# A nanobody against the sulfurtransferase subunit TusC

The starting nanobody sits with its three CDR loops against a largely helical face of TusC, a sulfurtransferase complex subunit from Oceanospirillales. All structures and binding effects here are computed, and none is measured.

Target: MARSLCILTSKAPYGGLAAKEALDAALIGAAFDLQVSILFDGDGVYQLLGQQNPAALGQKTFSAPLPALELYGIERLLASRDALESRGITREQLCIEVELLSSEALAQHLNDTDIVLGF

Starting nanobody: EVQLVESGGGVVQPGGSLRLSCAASGSISMILIMAWYRQAPGKQRELVALIKPRGSTRSADSVKGRFTISRVNAKDTVYLQMNSLRPEDTALYYCYMLGLPRGELSDYWGQGTLVTVSS

Predicted structure:
Amino acid sequence: MARSLCILTSKAPYGGLAAKEALDAALIGAAFDLQVSILFDGDGVYQLLGQQNPAALGQKTFSAPLPALELYGIERLLASRDALESRGITREQLCIEVELLSSEALAQHLNDTDIVLGF
Amino acid sequence: EVQLVESGGGVVQPGGSLRLSCAASGSISMILIMAWYRQAPGKQRELVALIKPRGSTRSADSVKGRFTISRVNAKDTVYLQMNSLRPEDTALYYCYMLGLPRGELSDYWGQGTLVTVSS
């Protein structure tokens, strides 16, 4: 069995490089045949709001690469239910399909993953 | 800027074979994914096959057993061997590469090479 990698991405998509670096790490892991999941937690859940930040002048919409991830073998896209609820984000606002995890399920996923990298 | 140059398309009878090739015009030191996509008239572009740096592949179900993707990393070159061609394989075939040439994910598309399967 290939080793599993969870990319924990917790920063908003603007103002820094963390969100982009998390996506790059996930794609590199998948390209080298790791079983990759991405877990959106904290402010990282804002990455799932596609067209809701039109003021990001001169930057590409961050959410545009997300639909391609499944084609390259990213196994699971996961989001913290608590992070969404505390920010008032509903499932209908998300630009891609993700699995919502309770705090307990989130902890179980991290415990079951061989390698966790935080961004 | 890197350009992808495809060759090998043409007209072939059902049951025939073609070999597509694609090479990058410049050097890309970190090509992660090489792939072929196709687009038939009136349809969305779809993945045909992809190949990862260590040689693992994914293919569309419609072409499994008939098409084989391969790559030569030293030449930034990808091939698609198409056997047992059917009329429904008629499409514009696009070369695709995903890489990190400047530490940032970049994708590259060829202009397409036409494959026509007809009697």

Numbering runs sequentially along each chain, without an antibody scheme. CDR1 covers target I28, A31 and Y72, CDR2 meets target A30 through D33, and CDR3 reaches target D24, L27, I28 and Y72. Each candidate changes the best design so far and is compared with it.

## The CDR2 and CDR3 contacts

The first candidate is S56T+D107E. Binder S56 hydrogen-bonds to target D33, while D107 has no steady contact. The pair is predicted to be tolerated, without gain. T56 keeps the bond, as a retained hydroxyl would suggest, and E107 reaches target F62 and the S63 backbone.

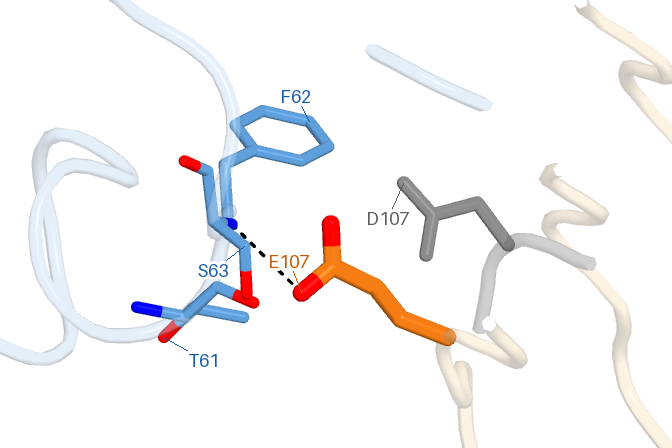
D107E near target T61, F62 and S63, with the old side chain gray, the new one orange and target residues blue. Only one of the repeated predictions is pictured each time, with dashes for its possible hydrogen bonds; some don't hold up in repeat predictions, and the text doesn't count them.

R54T+Y96L replaces an arginine resting on target F32 and a tyrosine hydrogen-bonded to target Y72. The prediction is neutral. T54 touches F32 and bonds to target D33, while L96 only grazes Y72. Either the tyrosine's bond matters little or the new one compensates.

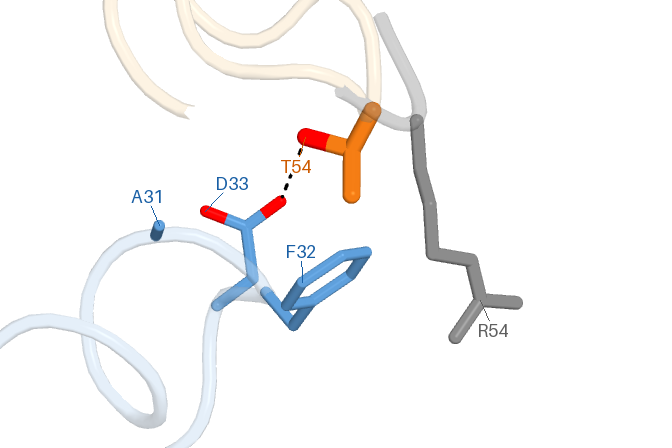
R54T beside target A31, F32 and D33.

R54L+E104I alters the same arginine and a glutamate that brushes target K20 and D24. This too is predicted to be tolerated. L54 still lies against target F32, suggesting that this contact needs no charge, and I104 skims target Q59.

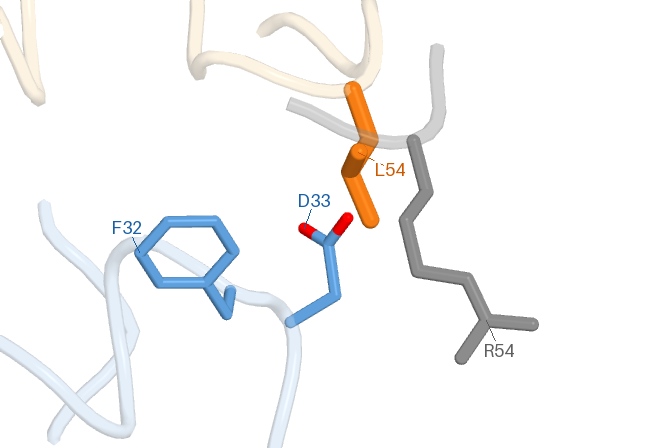
R54L beside target F32 and D33.

In E104H+L105Y, that glutamate changes along with a leucine lying on target D24 and L27. Predicted binding hardly moves. H104 meets target K20, and Y105 spans target L27 and P65, so there seems to be room for a ring.

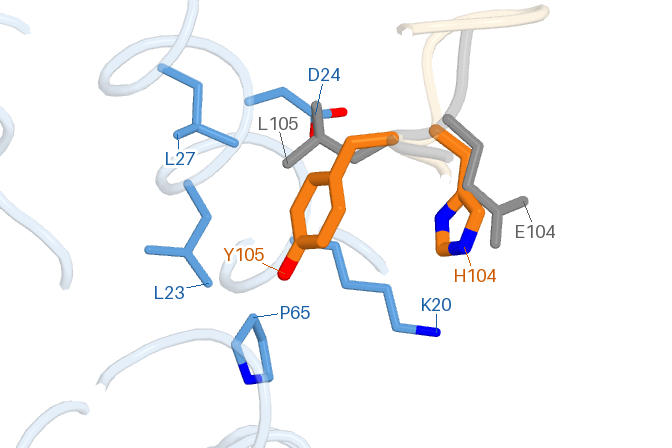
L105Y and E104H with target K20, L23, D24, L27 and P65.

K52L+L105I changes the same leucine and a lysine that touches target A31, bonds to the A30 backbone and forms a salt bridge with D33. The combination is predicted to be severely damaging, and no reliable binding arrangement emerges. Leucine cannot replace the lysine's polar bonds, a plausible cause, though I105 may contribute.

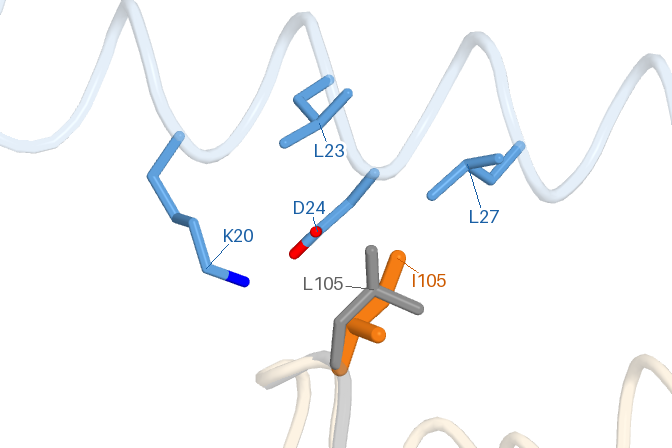
L105I laid onto the earlier design's pose, near target K20, L23, D24 and L27.

The starting design still stands when P53I+S56T changes the proline against target A31 and F32 and the serine bonded to target D33. This candidate is predicted to be advantageous and becomes the best design so far, carrying both changes forward. I53 packs against F32, T56 keeps its bond, and binder L50 now reaches target L71. Isoleucine may suit the aromatic surface, and S56T brought no gain in its earlier pairing, but neither change is isolated.

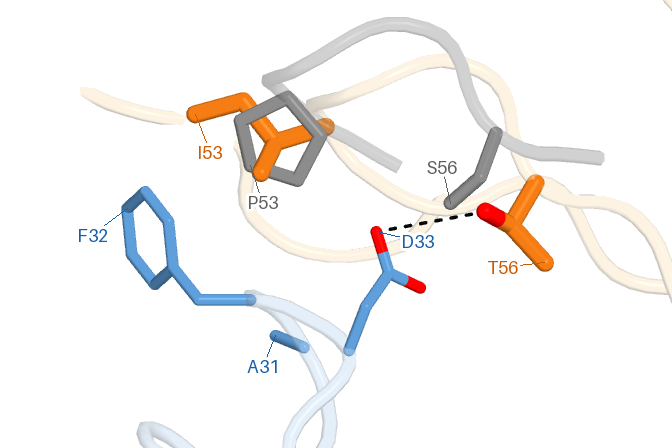
P53I and S56T beside target A31, F32 and D33.

## Around target F32 and the S63 loop

I53W+L100Y puts aromatic rings in place of the side chains touching target F32 and I28, respectively. The predicted effect is severely damaging, with no dependable pose. Either ring could crowd the target helix.

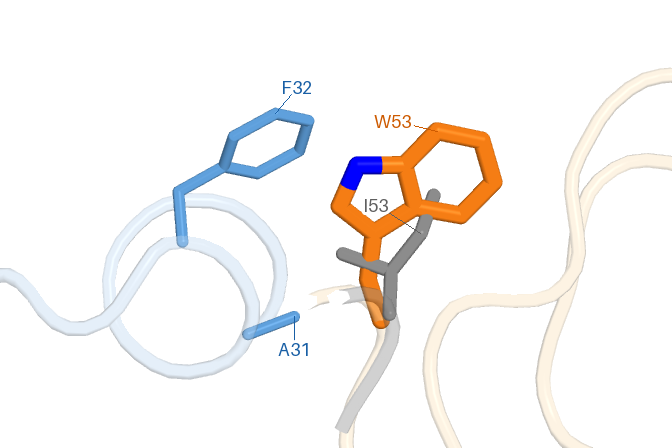
I53W near target A31 and F32.

I53W+S106R combines the same change at target F32 with replacement of a serine lacking steady contacts. It is predicted to be damaging, though less so. W53 still touches F32, and R106 grazes target T61. The shared tryptophan is the natural suspect, and L100Y may have deepened the previous loss.

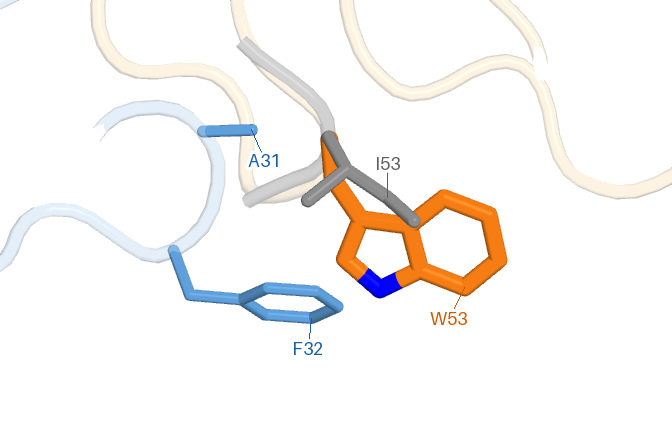
I53W against target A31 and F32.

Next is R54L+Y96A, where binder R54 borders target F32 and Y96 now rests on target A64 and Y72. The pair is predicted to be tolerated but is not kept. L54 touches F32 and A96 touches target F62, while binder L50 leaves target L71. Neither large original side chain appears essential.

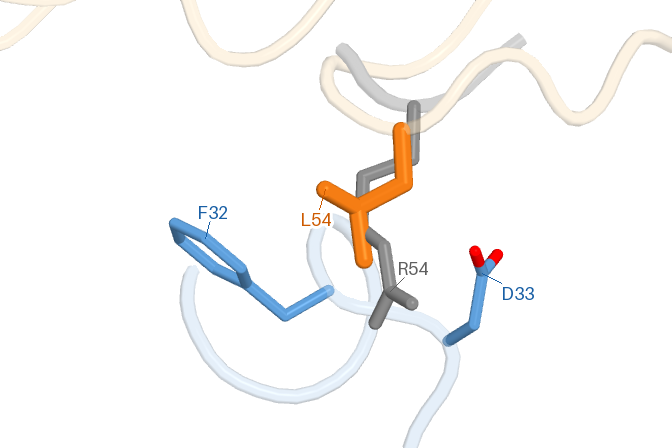
R54L next to target F32 and D33.

I53F+D107T changes the isoleucine on target F32 and an aspartate that now hydrogen-bonds to both the backbone and side chain of target S63. The prediction is severely damaging. F53 keeps contact with F32, but T107 scarcely reaches S63. Lost hydrogen bonds, an awkward ring or both could be responsible.

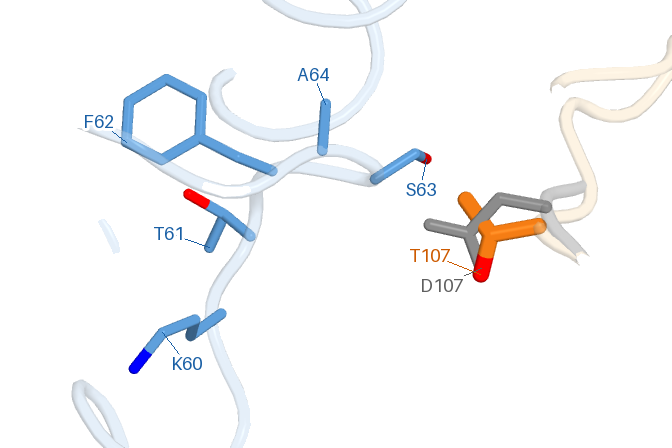
D107T beside the target stretch from K60 to A64.

L32P+S106D replaces a leucine covering target I28, A31 and F32, along with the serine that has no steady partner. The result is predicted to be neutral, so neither change is retained. P32 only brushes I28 and A31, and D106 stays unengaged. New contacts may compensate, including binder M30 on target F32 and binder Y96 bonding to target Y72.

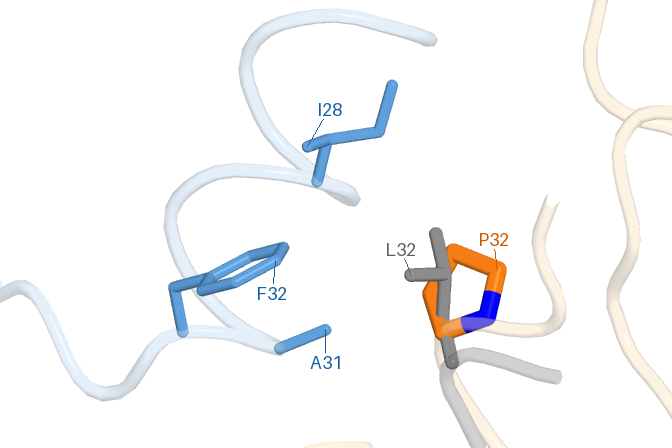
L32P near target I28, A31 and F32.

With I53R+D107N, the residues facing target F32 and S63 change again. This is predicted to be severely damaging, and the model cannot place the nanobody confidently. Arginine brings charge to a hydrophobic contact, while asparagine removes the charge from a hydrogen-bond acceptor, and either could hurt.

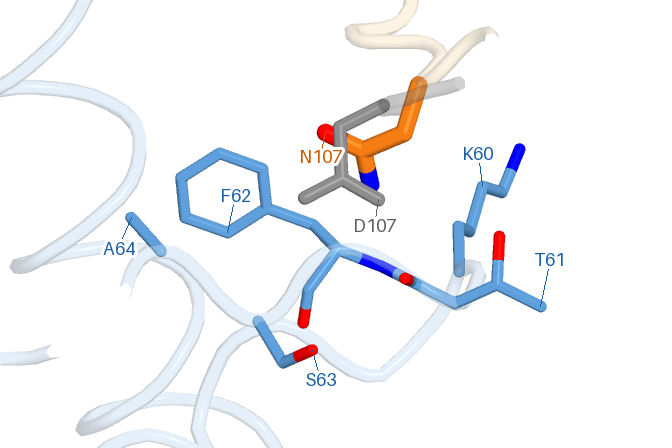
D107N near target K60, T61, F62, S63 and A64.

## Target D33, L71 and Y72 and their neighbors

K52Y+E104Y replaces two charged residues. Binder K52 pairs with target D33, packs against A31 and Y72, and bonds to the A30 and Y72 backbones, while E104 now pairs with target K20. Severe damage is predicted, with no trustworthy pose. Tyrosine can form neither salt bridge, and since other changes at 104 were tolerated in the starting design, the lysine seems the greater loss.

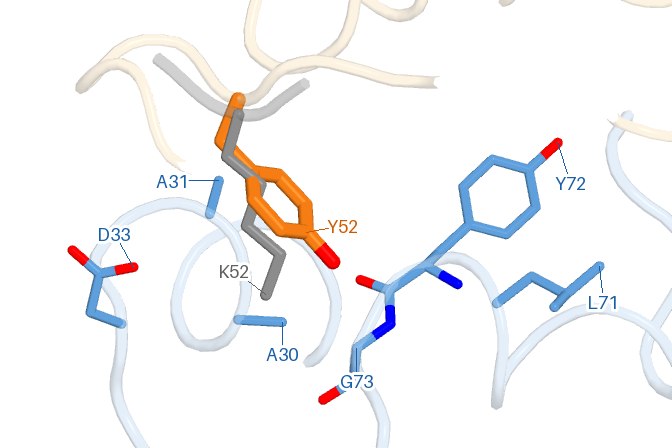
K52Y among target A30, A31, D33, L71, Y72 and G73.

In R58Q+D107T, the arginine lies on target L71 and bonds to the E70 and L71 backbones, and the aspartate holds target S63. The candidate is predicted to be damaging. Q58 keeps only the packing, and T107 bonds to target K60 instead. Both positions give up their original hydrogen bonds, which probably explains the decline.

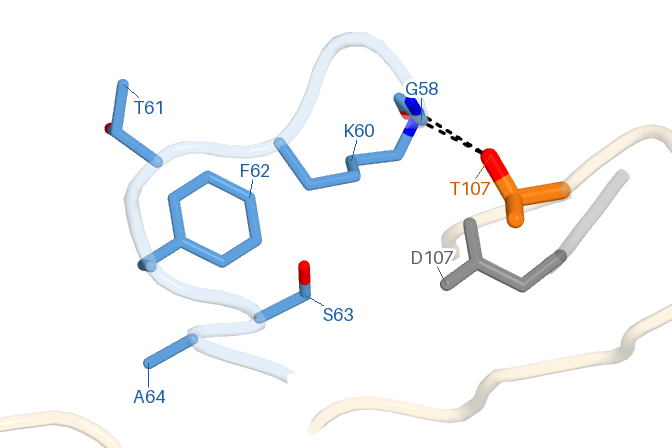
D107T with target G58 and K60 through A64.

K52P+S106A changes the lysine paired with target D33 and the unengaged serine. It is predicted to be severely damaging. P52 retains only target A31, A106 grazes target T61, and binder T56 loses its bond to D33. Proline lacks the lysine's charged amine and may also reshape CDR2.

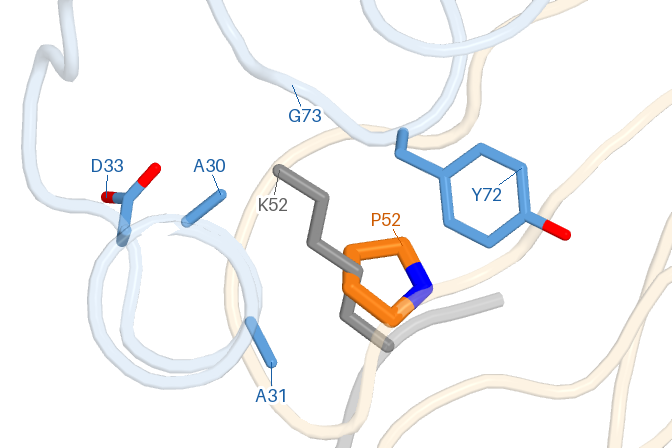
K52P near target A30, A31, D33, Y72 and G73.

L50D+I53L alters a leucine on target L71 and Y72 and the isoleucine on target F32. Here again the prediction is severely damaging, and no convincing complex forms. Burying a carboxylate against hydrophobic side chains is likely costly, although the shape change at 53 cannot be excluded.

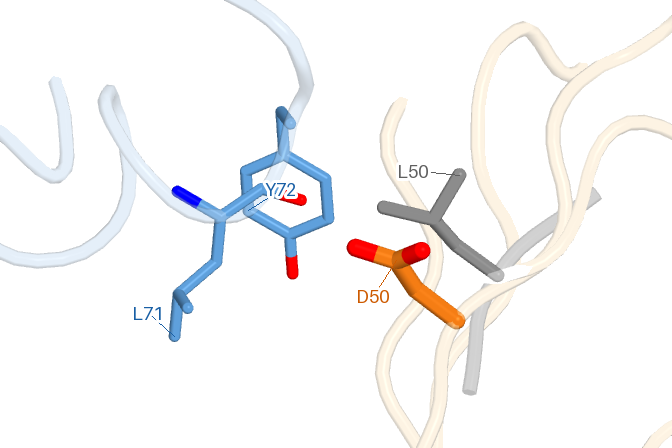
L50D beside target L71 and Y72.

## CDR1 and the adjoining CDR3

M34R+G99N changes two binder residues that make no steady target contact. The pair is predicted to be advantageous, and both join P53I+S56T in the best design so far. Neither new residue touches the target steadily, though binder L105 gains target I28. The contacts do not really explain the gain, which might reflect altered loop conformation.

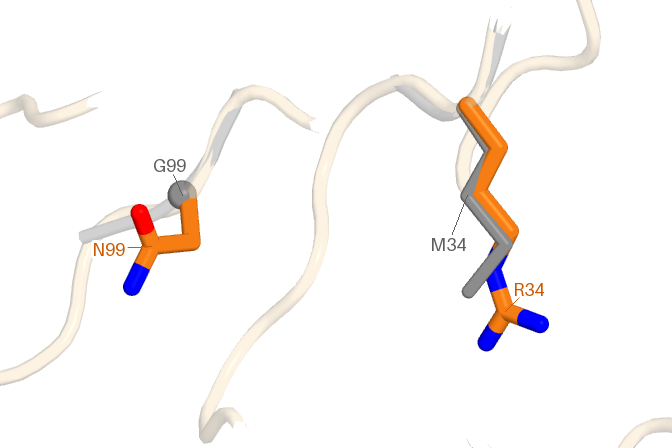
M34R and G99N, with no target residue close enough to be drawn.

L32K+R54Q replaces the leucine on target A31 and F32 and an arginine now only brushing target F32 and D33. The predicted outcome is severely damaging. K32 has no steady contact, Q54 remains marginal, and binder L105 loses target I28. Since position 54 accepted other changes, a charge at the hydrophobic position 32 is the likelier cause.

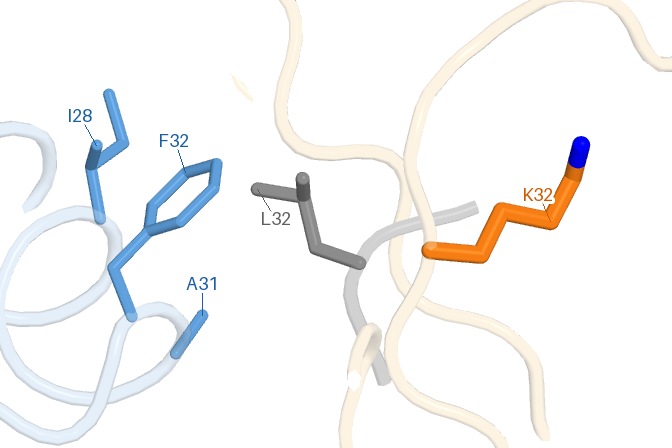
L32K near target I28, A31 and F32.

## The whole interface

The best design overall carries M34R+P53I+S56T+G99N. It is predicted to be far better than the start, with moderate confidence in its modelled interface.

Final nanobody: EVQLVESGGGVVQPGGSLRLSCAASGSISMILIRAWYRQAPGKQRELVALIKIRGTTRSADSVKGRFTISRVNAKDTVYLQMNSLRPEDTALYYCYMLNLPRGELSDYWGQGTLVTVSS

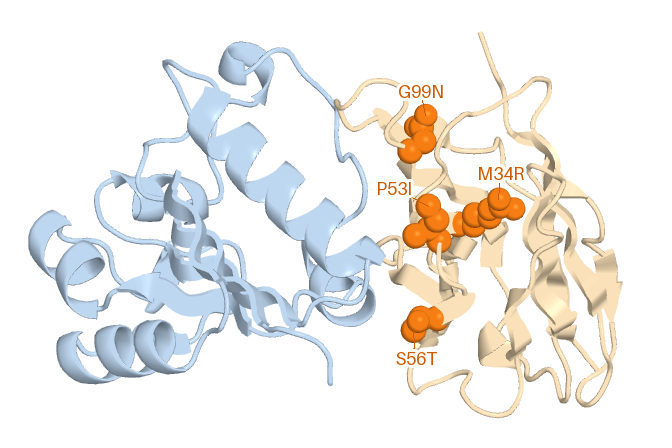
The final complex, with the target pale blue, the binder pale orange and side chains that differ from the start as orange spheres.

The predictions favor nonpolar cover on two patches. Binder L32, I33, I53, L100 and L105 cover the target helix from D24 to F32, while framework Y37 and L47 join L50 around target A68, L71 and Y72.

At the edges, they favor lysine at binder 52 and a hydroxyl at 56 for target D33, arginine at 58 beside target L71, and aspartate at 107 for target S63. R34 and N99 are favored as a pair, for unclear reasons, while positions 54 and 96 appear permissive.

Because changes always came in pairs, the cautions are inferences. The predictions argue against replacing K52, putting charge at 32 or 50, exchanging I53 for an aromatic, arginine or perhaps even leucine, and removing the carboxylate at 107.